Engineer: The target is a fluoroacetyl-CoA-specific thioesterase-like domain-containing protein from Thalassolituus: MQIGDRYELEVDITAAYTAQGLCTTIEERFPEVLATAKMIALMELAASRLMTPLLAAGELSVGVHVNVTHIAPTPVGASVKVSAEYLGKPADFYEFEVRLEDAAGIAGAGTHGRAIVAEERLLQGAERRR

The starting antibody Fv, numbered sequentially along its heavy (HC) and light (LC) chains, is: VH: DVQLQESGPSLVKPSQTLSLTCSVTGDSITRFYLSWIRKFPGNRLEYMGYVSIRGRTNYNPSLKSRISITRDTSKNQYYLDLNSVTTEDTATYYCANSGLDYWGQGTLVTVSA VL: DIVLTQSPATLSVTPGNSVSLSCRASQSIYDFLHWYQQKSHESPRLLIKFARRRASGIPSRFSGSGSGTDFTLSINSVETEDFGMYFCQQPLAAVKTFGGGTKLEIK

Folding the sequences together gives this model.
């Protein structure tokens, strides 16, 4: 994976991409737009897919940090491009530029850091937190 | 290591359709968006539009009635058609990736009687 | 459309001196501003993305600053290879727009 390598995906925004899944009661209302959390998930997906060739058996990538701005609301029914571009590995994390664009332009952008972990070691660490 | 190269006629007569090809090597066109841009005499650049991974298009409204961007995934090529051209469409035409960080070499198209 | 106004239109400089090029947007574009260089008979070359980030392979004598509506490209110690056209470009709107350019020429 070289600096400047990019992964792009095209996604149709359905009701599944709203804040619906975060509502804990039937009375909670959500706008019919792409939720910020779902935008971030799509950005992580793009970065994760760009990293796939780096993973050895038993490894996976995990998100470490996210620094993004959600600039505009994308309506349900719209099509978006989600992209990640590799920026380099200045320390322990692989750094990515991430963007989401709809038909009117950029609706969100920023940076995202990911690490490679052994799945077994990750789960052992999680168990120790019980 | 993606490479983009424009090709097509260098001279087109007024009222005809300007047709250009962007040939892509080093990656499949099913994996990224592609844009067309043109540069007029006098150094004015104009973004013309793009085609998405799934073949959806988004055009500059100033061109919407005349422009068509298409592709052939089996040939790994994109196409630009611009209908009903005038001398004001004389420009160097470029294809570029969606981030506009790598561009083809450009091809000059002159519209003249 | 978002209008980008570049100034000056032409900038004459002796190699070794430093220069600054201005780009102003008709509305806030946050930090969504790219800078390009274009030499005669070449395609545009991306220099700076998102106002401040140098593109891969761009010498450190190039730097960008600004946000909102007012942006600057700085070239420290201009080299003879730096002469040519410079364009700013906003990627924020779907209808991407470019500034009118600044010609950097030898004094």
């Amino acid at each position: 994976m070289q600096i400047g390598d990019r992964y792009e995906l095209e996604v149709d925004i359905t009701a599944a991409y709203t804040a619906q899944g975060l509502c804990t009661t039937i009375e909670e209302r959500f706008p019919e737009v792409l939720a910020t959390a779902k935008m971030i998930a799509l950005m992580e997906l793009a970065a994760s897919r760009l990293m796939t060739p780096l993973l050895a058996a038993g490894e996976l990538s995990v998100g470490v940090h996210v620094n993004v701005t959600h600039i505009a609301p994308t309506p349900v029914g719209a099509s978006v491009k989600v992209s990640a571009e590799y920026l380099g590995k200045p320390a322990d994390f692989y750094e990515f530029e991430v963007r989401l664009e709809d038909a009117a332009g950029i609706a969100g952008a920023g940076t995202h850091g990911r690490a490679i972990v052994a799945e077994e070691r990750l789960l052992q660490g999680a168990e120790r937190r019980r | 290591d993606v490479q983009l190269q424009e090709s097509g006629p260098s001279l087109v007569k007024p009222s005809q359709t300007l047709s250009l090809t962007c040939s892509v090597t080093g990656d499949s066109i099913t994996r990224f968006y592609l844009s067309w841009i043109r540069k007029f005499p006098g150094n004015r650049l104009e973004y013309m539009g793009y085609v998405s991974i799934r073949g959806r298009t988004n055009y500059n409204p100033s061109l919407k009635s005349r422009i068509s961007i298409t592709r052939d995934t089996s040939k790994n090529q994109y196409y630009l058609d611009l209908n009903s051209v005038t001398t004001e469409d004389t420009a160097t035409y470029y294809c570029a990736n969606s981030g506009l960080d790598y561009w083809g070499q450009g091809t000059l198209v002159t519209v003249s009687a | 459309d978002i209008v980008l106004t570049q100034s000056p239109a032409t900038l004459s400089v002796t190699p070794g001196n430093s220069v600054s090029l201005s780009c102003r947007a008709s509305q806030s574009i946050y930090d969504f501003l790219h800078w390009y260089q274009q030499k005669s008979h070449e395609s545009p070359r991306l220099l700076i993305k998102f106002a401040r980030r140098r593109a891969s392979g761009i010498p450190s004598r190039f730097s960008g600053s600004g946000s909102g509506t007012d942006f600057t490209l700085s070239i420290n110690s201009v080299e003879t290879e730096d002469f040519g056209m410079y364009f700013c470009q906003q990627p924020l709107a779907a209808v991407k727009t470019f500034g009118g350019g600044t010609k950097l020429e030898i004094k």

Analyst: All structures and binding effects here are computed predictions, not measurements.

Engineer: The first step combines HC R31→K, HC I53→F, LC P91→G and LC A93→L. HC I53 rests against target E8 and L9, and LC P91 against target I106; the others make only glancing contact. What happens?

Analyst: Predicted affinity falls sharply, and no reliable pose emerges. Phenylalanine may crowd the target strand, or glycine may loosen the LC loop, but neither is isolated.

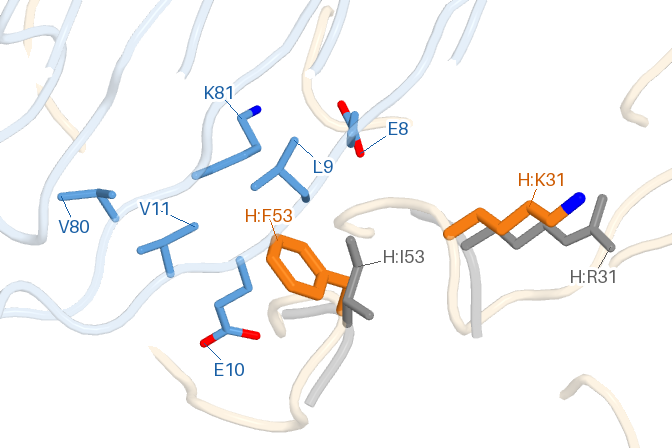
HC I53→F and R31→K overlaid on the starting pose, old side chains gray and new orange, with target E8, L9, E10, V11, V80 and K81 blue. In every panel, a dashed line is a polar contact in that particular model; a bond that most other predictions lack is treated as absent in the text.

Engineer: What about HC R31→K, HC R54→K and LC A93→E? HC R54 hydrogen-bonds with target E10 and forms a salt bridge with D12. HC R31 grazes target E8, and LC A93 grazes target A104 and G105.

Analyst: This ranks better and becomes the baseline. HC K54 keeps the salt bridge but loses a bond to the target E10 backbone, and the other two stay peripheral. The contacts don't explain the gain.

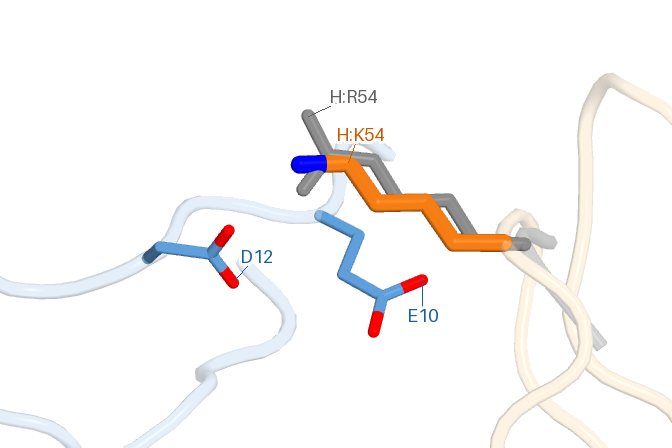
HC R54→K beside target E10 and D12.

Engineer: HC F32 brushes target E8. What does HC F32→R do?

Analyst: The ranking hardly moves, so the baseline stays. Arginine finds no steady partner, and neighboring HC Y33 loses its backbone hydrogen bond to target E8.

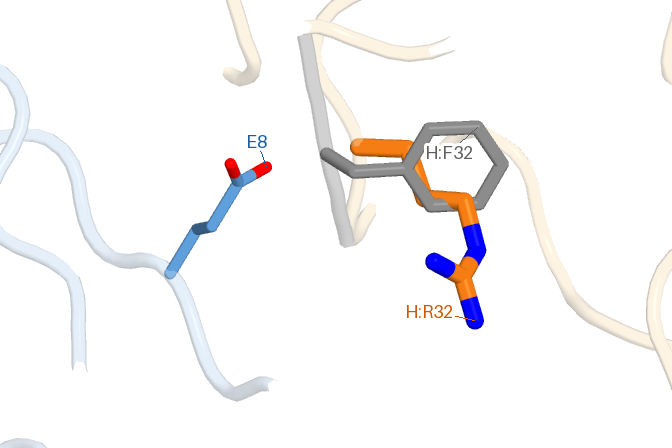
HC F32→R near target E8.

Engineer: And LC I29→V, at a position with no steady target contact?

Analyst: Predicted affinity is essentially unchanged, and isoleucine stays. Valine doesn't engage the target either. LC K49 loses both a salt bridge to target E97 and a close approach to positive target R99, which may offset each other.

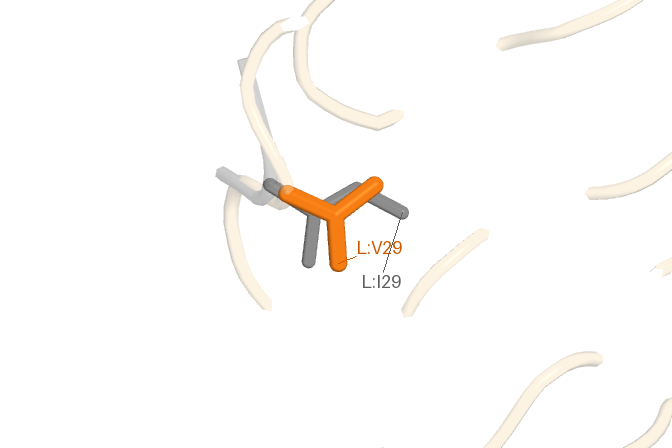
LC I29→V, with no target residue close enough to show.

Engineer: Next come HC Y33→E, HC S52→K, HC S98→E and LC S56→V. The original HC residues hydrogen-bond with or lie against target E8, E10 and K81, while LC S56 skims target I3.

Analyst: That ranks far worse, without a dependable pose. New glutamates near target E8 could be repelled, though any of the substitutions might contribute.

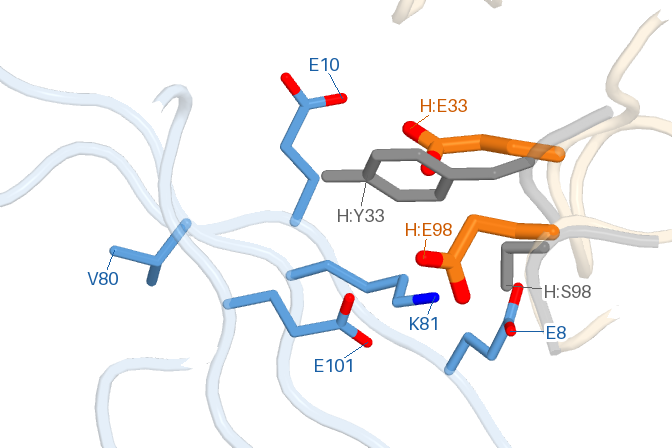
HC Y33→E and S98→E overlaid on the baseline pose near target E8, E10, K81 and E101.

Engineer: HC G99, in CDR-H3, lightly touches target R6 and R99. How does HC G99→D fare?

Analyst: Predicted affinity rises, giving a new baseline. Aspartate forms salt bridges with target R6, K81 and R99. Pairing with this positive cluster apparently outweighs the nearby negative target E8 and E101, and the lost packing of HC S98 against target K81.

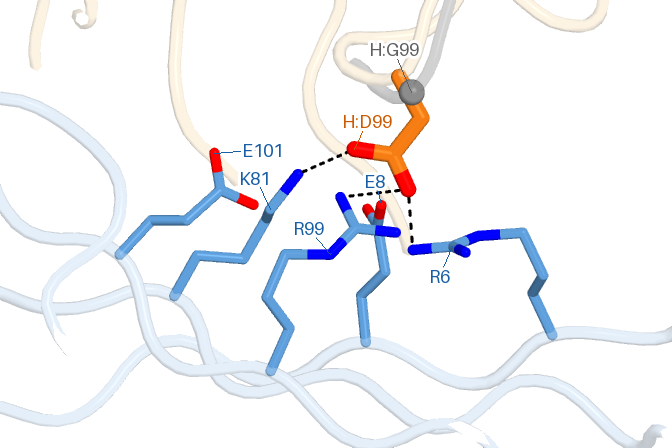
HC G99→D among target R6, E8, K81, R99 and E101.

Engineer: On this baseline, HC F32 still grazes target E8. What does HC F32→R do now?

Analyst: It ranks about level and isn't kept. Arginine just reaches target R6, while HC Y33 again loses its backbone bond to target E8.

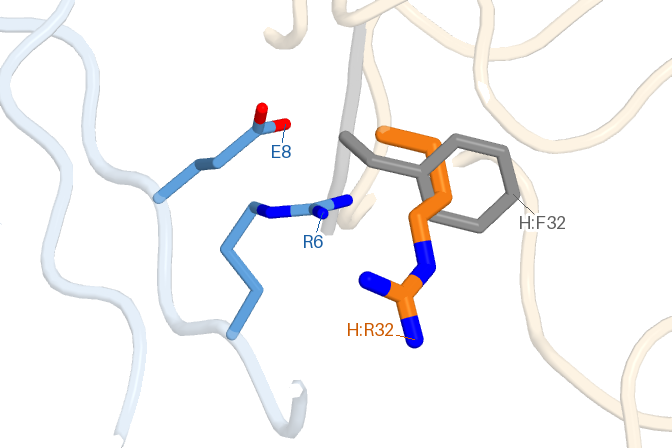
HC F32→R near target R6 and E8.

Engineer: Consider HC Y33→F, LC D31→N and LC E93→L. Besides that backbone bond, HC Y33 lies against target E10 and K81. LC D31 has no steady contact, and LC E93 skims target A104 and G105.

Analyst: Predicted affinity holds steady, as does the baseline. The contacts persist, suggesting that the tyrosine hydroxyl is dispensable.

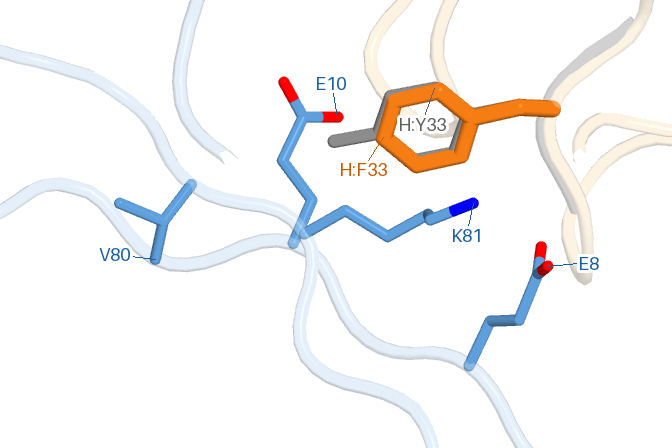
HC Y33→F with target E8, E10, V80 and K81.

Engineer: What of HC I53→Q, HC D99→E, HC Y102→L and LC E93→P? HC I53 lies along target E8 to E10, HC D99 bridges the positive cluster, and the other two are marginal contacts.

Analyst: The design ranks far worse and cannot be placed confidently. Glutamine may pack less well, longer glutamate may fit the cluster poorly, or proline may distort its loop.

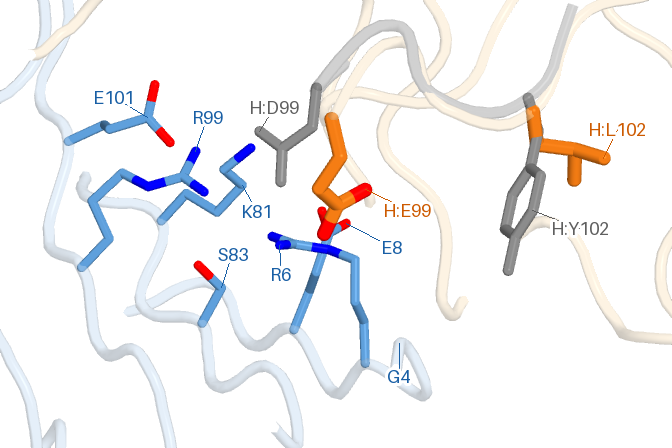
HC D99→E and Y102→L overlaid on the baseline pose near target G4, R6, K81 and R99.

Engineer: Another step has HC I53→R, HC S98→F, LC K49→S and LC R53→E. HC I53 covers that same strand, and HC S98 hydrogen-bonds to target K81. LC K49 and R53 pair with target E85 and E97, respectively.

Analyst: Predicted affinity drops steeply, with no trustworthy pose. Removing positive partners for those glutamates is a plausible cause, as is the added HC bulk.

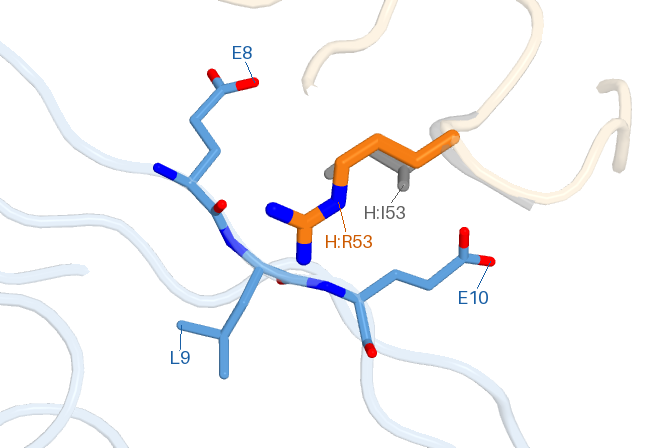
HC I53→R overlaid on the baseline pose beside target E8, L9 and E10.

Engineer: How about HC K54→Y, HC Y102→I and LC E93→K? HC K54 contacts target E10 and pairs with D12. HC Y102 brushes target G4, and LC E93 brushes target A104 and G105.

Analyst: It ranks far worse. HC Y54 keeps the target E10 contacts but loses the salt bridge, HC I102 has no steady contact, and LC K93 stays marginal. The lost charge pair may matter, but so may the LC charge reversal.

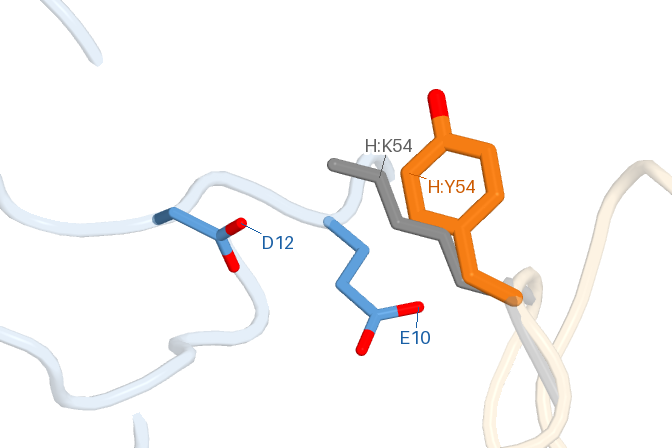
HC K54→Y beside target E10 and D12.

Engineer: And HC F32→M, Y33→F and I53→L? All three original residues meet the target's E8 to E10 stretch, HC F32 only faintly.

Analyst: The ranking is much the same, so none is adopted. Leucine keeps target L9 and E10 but leaves E8. HC K54 also loses its bridge to target D12, so that loss alone probably doesn't explain the previous step.

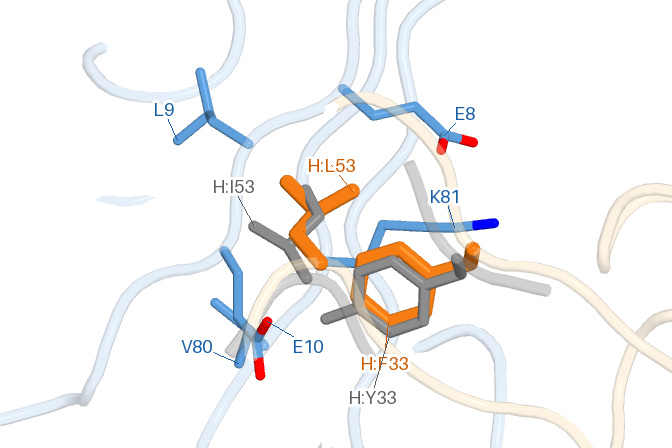
HC Y33→F and I53→L with target E8, L9, E10 and K81.

Engineer: Now take HC F32→Y, Y50→V, I53→L and R56→P. HC R56 pairs with target E10 and D12 and leans on S79. HC Y50 skims target D102 and A103, and the other two sit as before.

Analyst: There is a large fall in predicted affinity, and the pose is uncertain. Since leucine is tolerated in the preceding step, suspicion falls more on proline, which removes salt bridges and constrains the backbone, though it isn't tested alone.

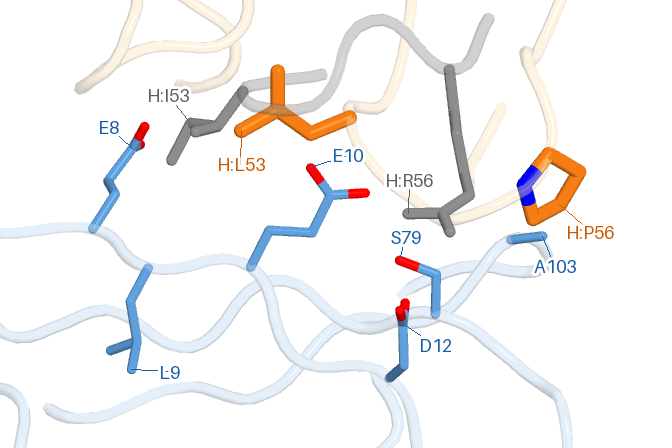
HC R56→P and I53→L overlaid on the baseline pose near target L9, E10, D12 and S79.

Engineer: What follows from HC Y33→K, LC Y30→D and LC F50→L? HC Y33 lies against target E10 and K81, LC Y30 grazes target I71, and LC F50 covers target E97 and R99.

Analyst: A far worse ranking, with no convincing pose. Losing these aromatic rings together probably removes useful packing surface.

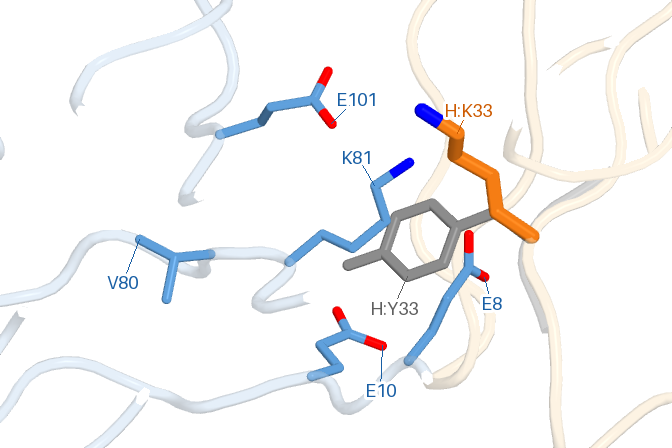
HC Y33→K overlaid on the baseline pose near target E8, E10 and K81.

Engineer: What about HC Y33→F alone, where tyrosine contacts target E8, E10 and K81?

Analyst: Predicted affinity stays level and the baseline stands. Phenylalanine preserves the packing and the backbone bond, so the hydroxyl appears to add little.

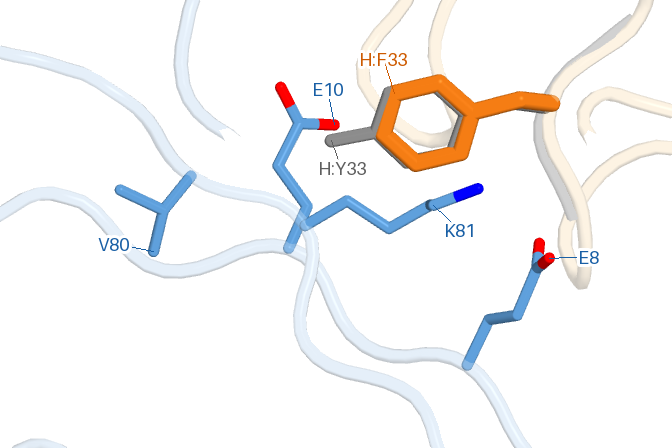
HC Y33→F beside target E8, E10, V80 and K81.

Engineer: Suppose HC S28→D, HC F32→R, HC Y33→F and LC D31→N come together. HC S28 and LC D31 lack steady contacts, HC F32 brushes target E8, and HC Y33 sits as just described.

Analyst: Predicted affinity rises, and all four enter the baseline. HC R32 hydrogen-bonds to the target R6 backbone, while HC F33 keeps its packing and its bond to target E8. Arginine alone costs that bond, so the substitutions may cooperate, but none can take sole credit.

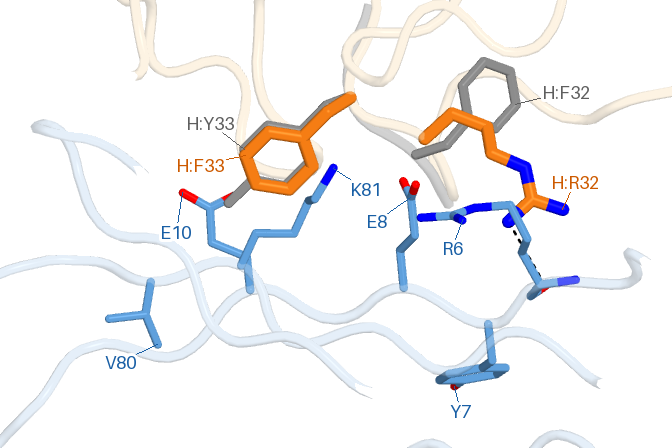
HC Y33→F and F32→R with target R6, E8, E10 and K81.

Engineer: HC S52 hydrogen-bonds to target E10. What does HC S52→K do?

Analyst: It ranks far worse. Lysine lies against target E10 without a hydrogen bond or salt bridge, and HC R32 and F33 lose their bonds to target R6 and E8. Despite some new contacts elsewhere, the long side chain seems to disturb the fit.

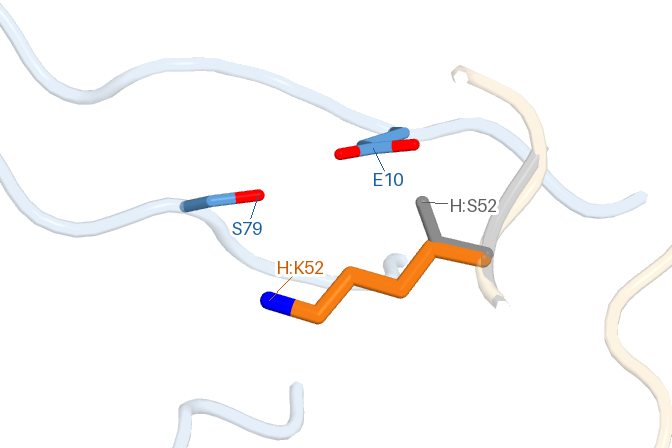
HC S52→K near target E10 and S79.

Engineer: Which design is best overall?

Analyst: It carries HC S28→D, R31→K, F32→R, Y33→F, R54→K and G99→D, plus LC D31→N and A93→E. It ranks far better than the start, with a confidently predicted interface: VH: DVQLQESGPSLVKPSQTLSLTCSVTGDDITKRFLSWIRKFPGNRLEYMGYVSIKGRTNYNPSLKSRISITRDTSKNQYYLDLNSVTTEDTATYYCANSDLDYWGQGTLVTVSA VL: DIVLTQSPATLSVTPGNSVSLSCRASQSIYNFLHWYQQKSHESPRLLIKFARRRASGIPSRFSGSGSGTDFTLSINSVETEDFGMYFCQQPLEAVKTFGGGTKLEIK

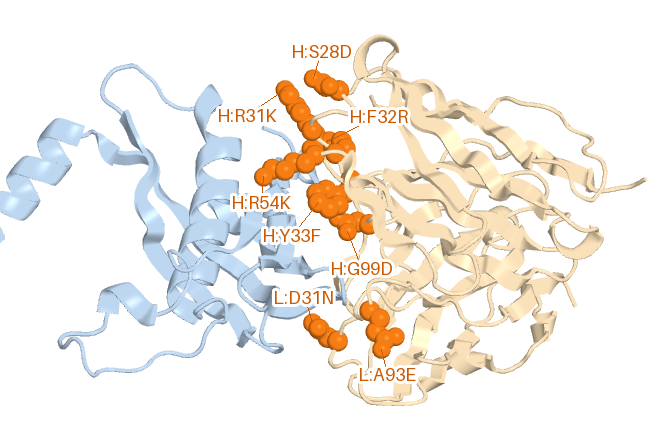
The final complex, target pale blue and binder pale orange, with side chains that differ from the start as orange spheres.

Engineer: What does this target want from a binder?

Analyst: The predictions favor matching charges patch by patch. HC D99 against target R6, K81 and R99 is the one gain traced to a single substitution. Positive HC K54 and R56 face target E10 and D12, while LC K49 and R53 face target E85 and E97.

Along the target strand from R6 to E10, they favor an aromatic ring at HC 33, small polar serine at HC 52 and an aliphatic side chain at HC 53, with HC R32 favored only in combination. LC F32 covers target I71, I106 and A109, LC F50 covers target E97 and R99, and LC L92 and A94 make backbone bonds to target I106 and A104.

They argue against lysine at HC 52, even with a glutamate opposite. Less conclusively, they disfavor combinations that put a charge at HC 33 or strip away several rings or salt bridges at once.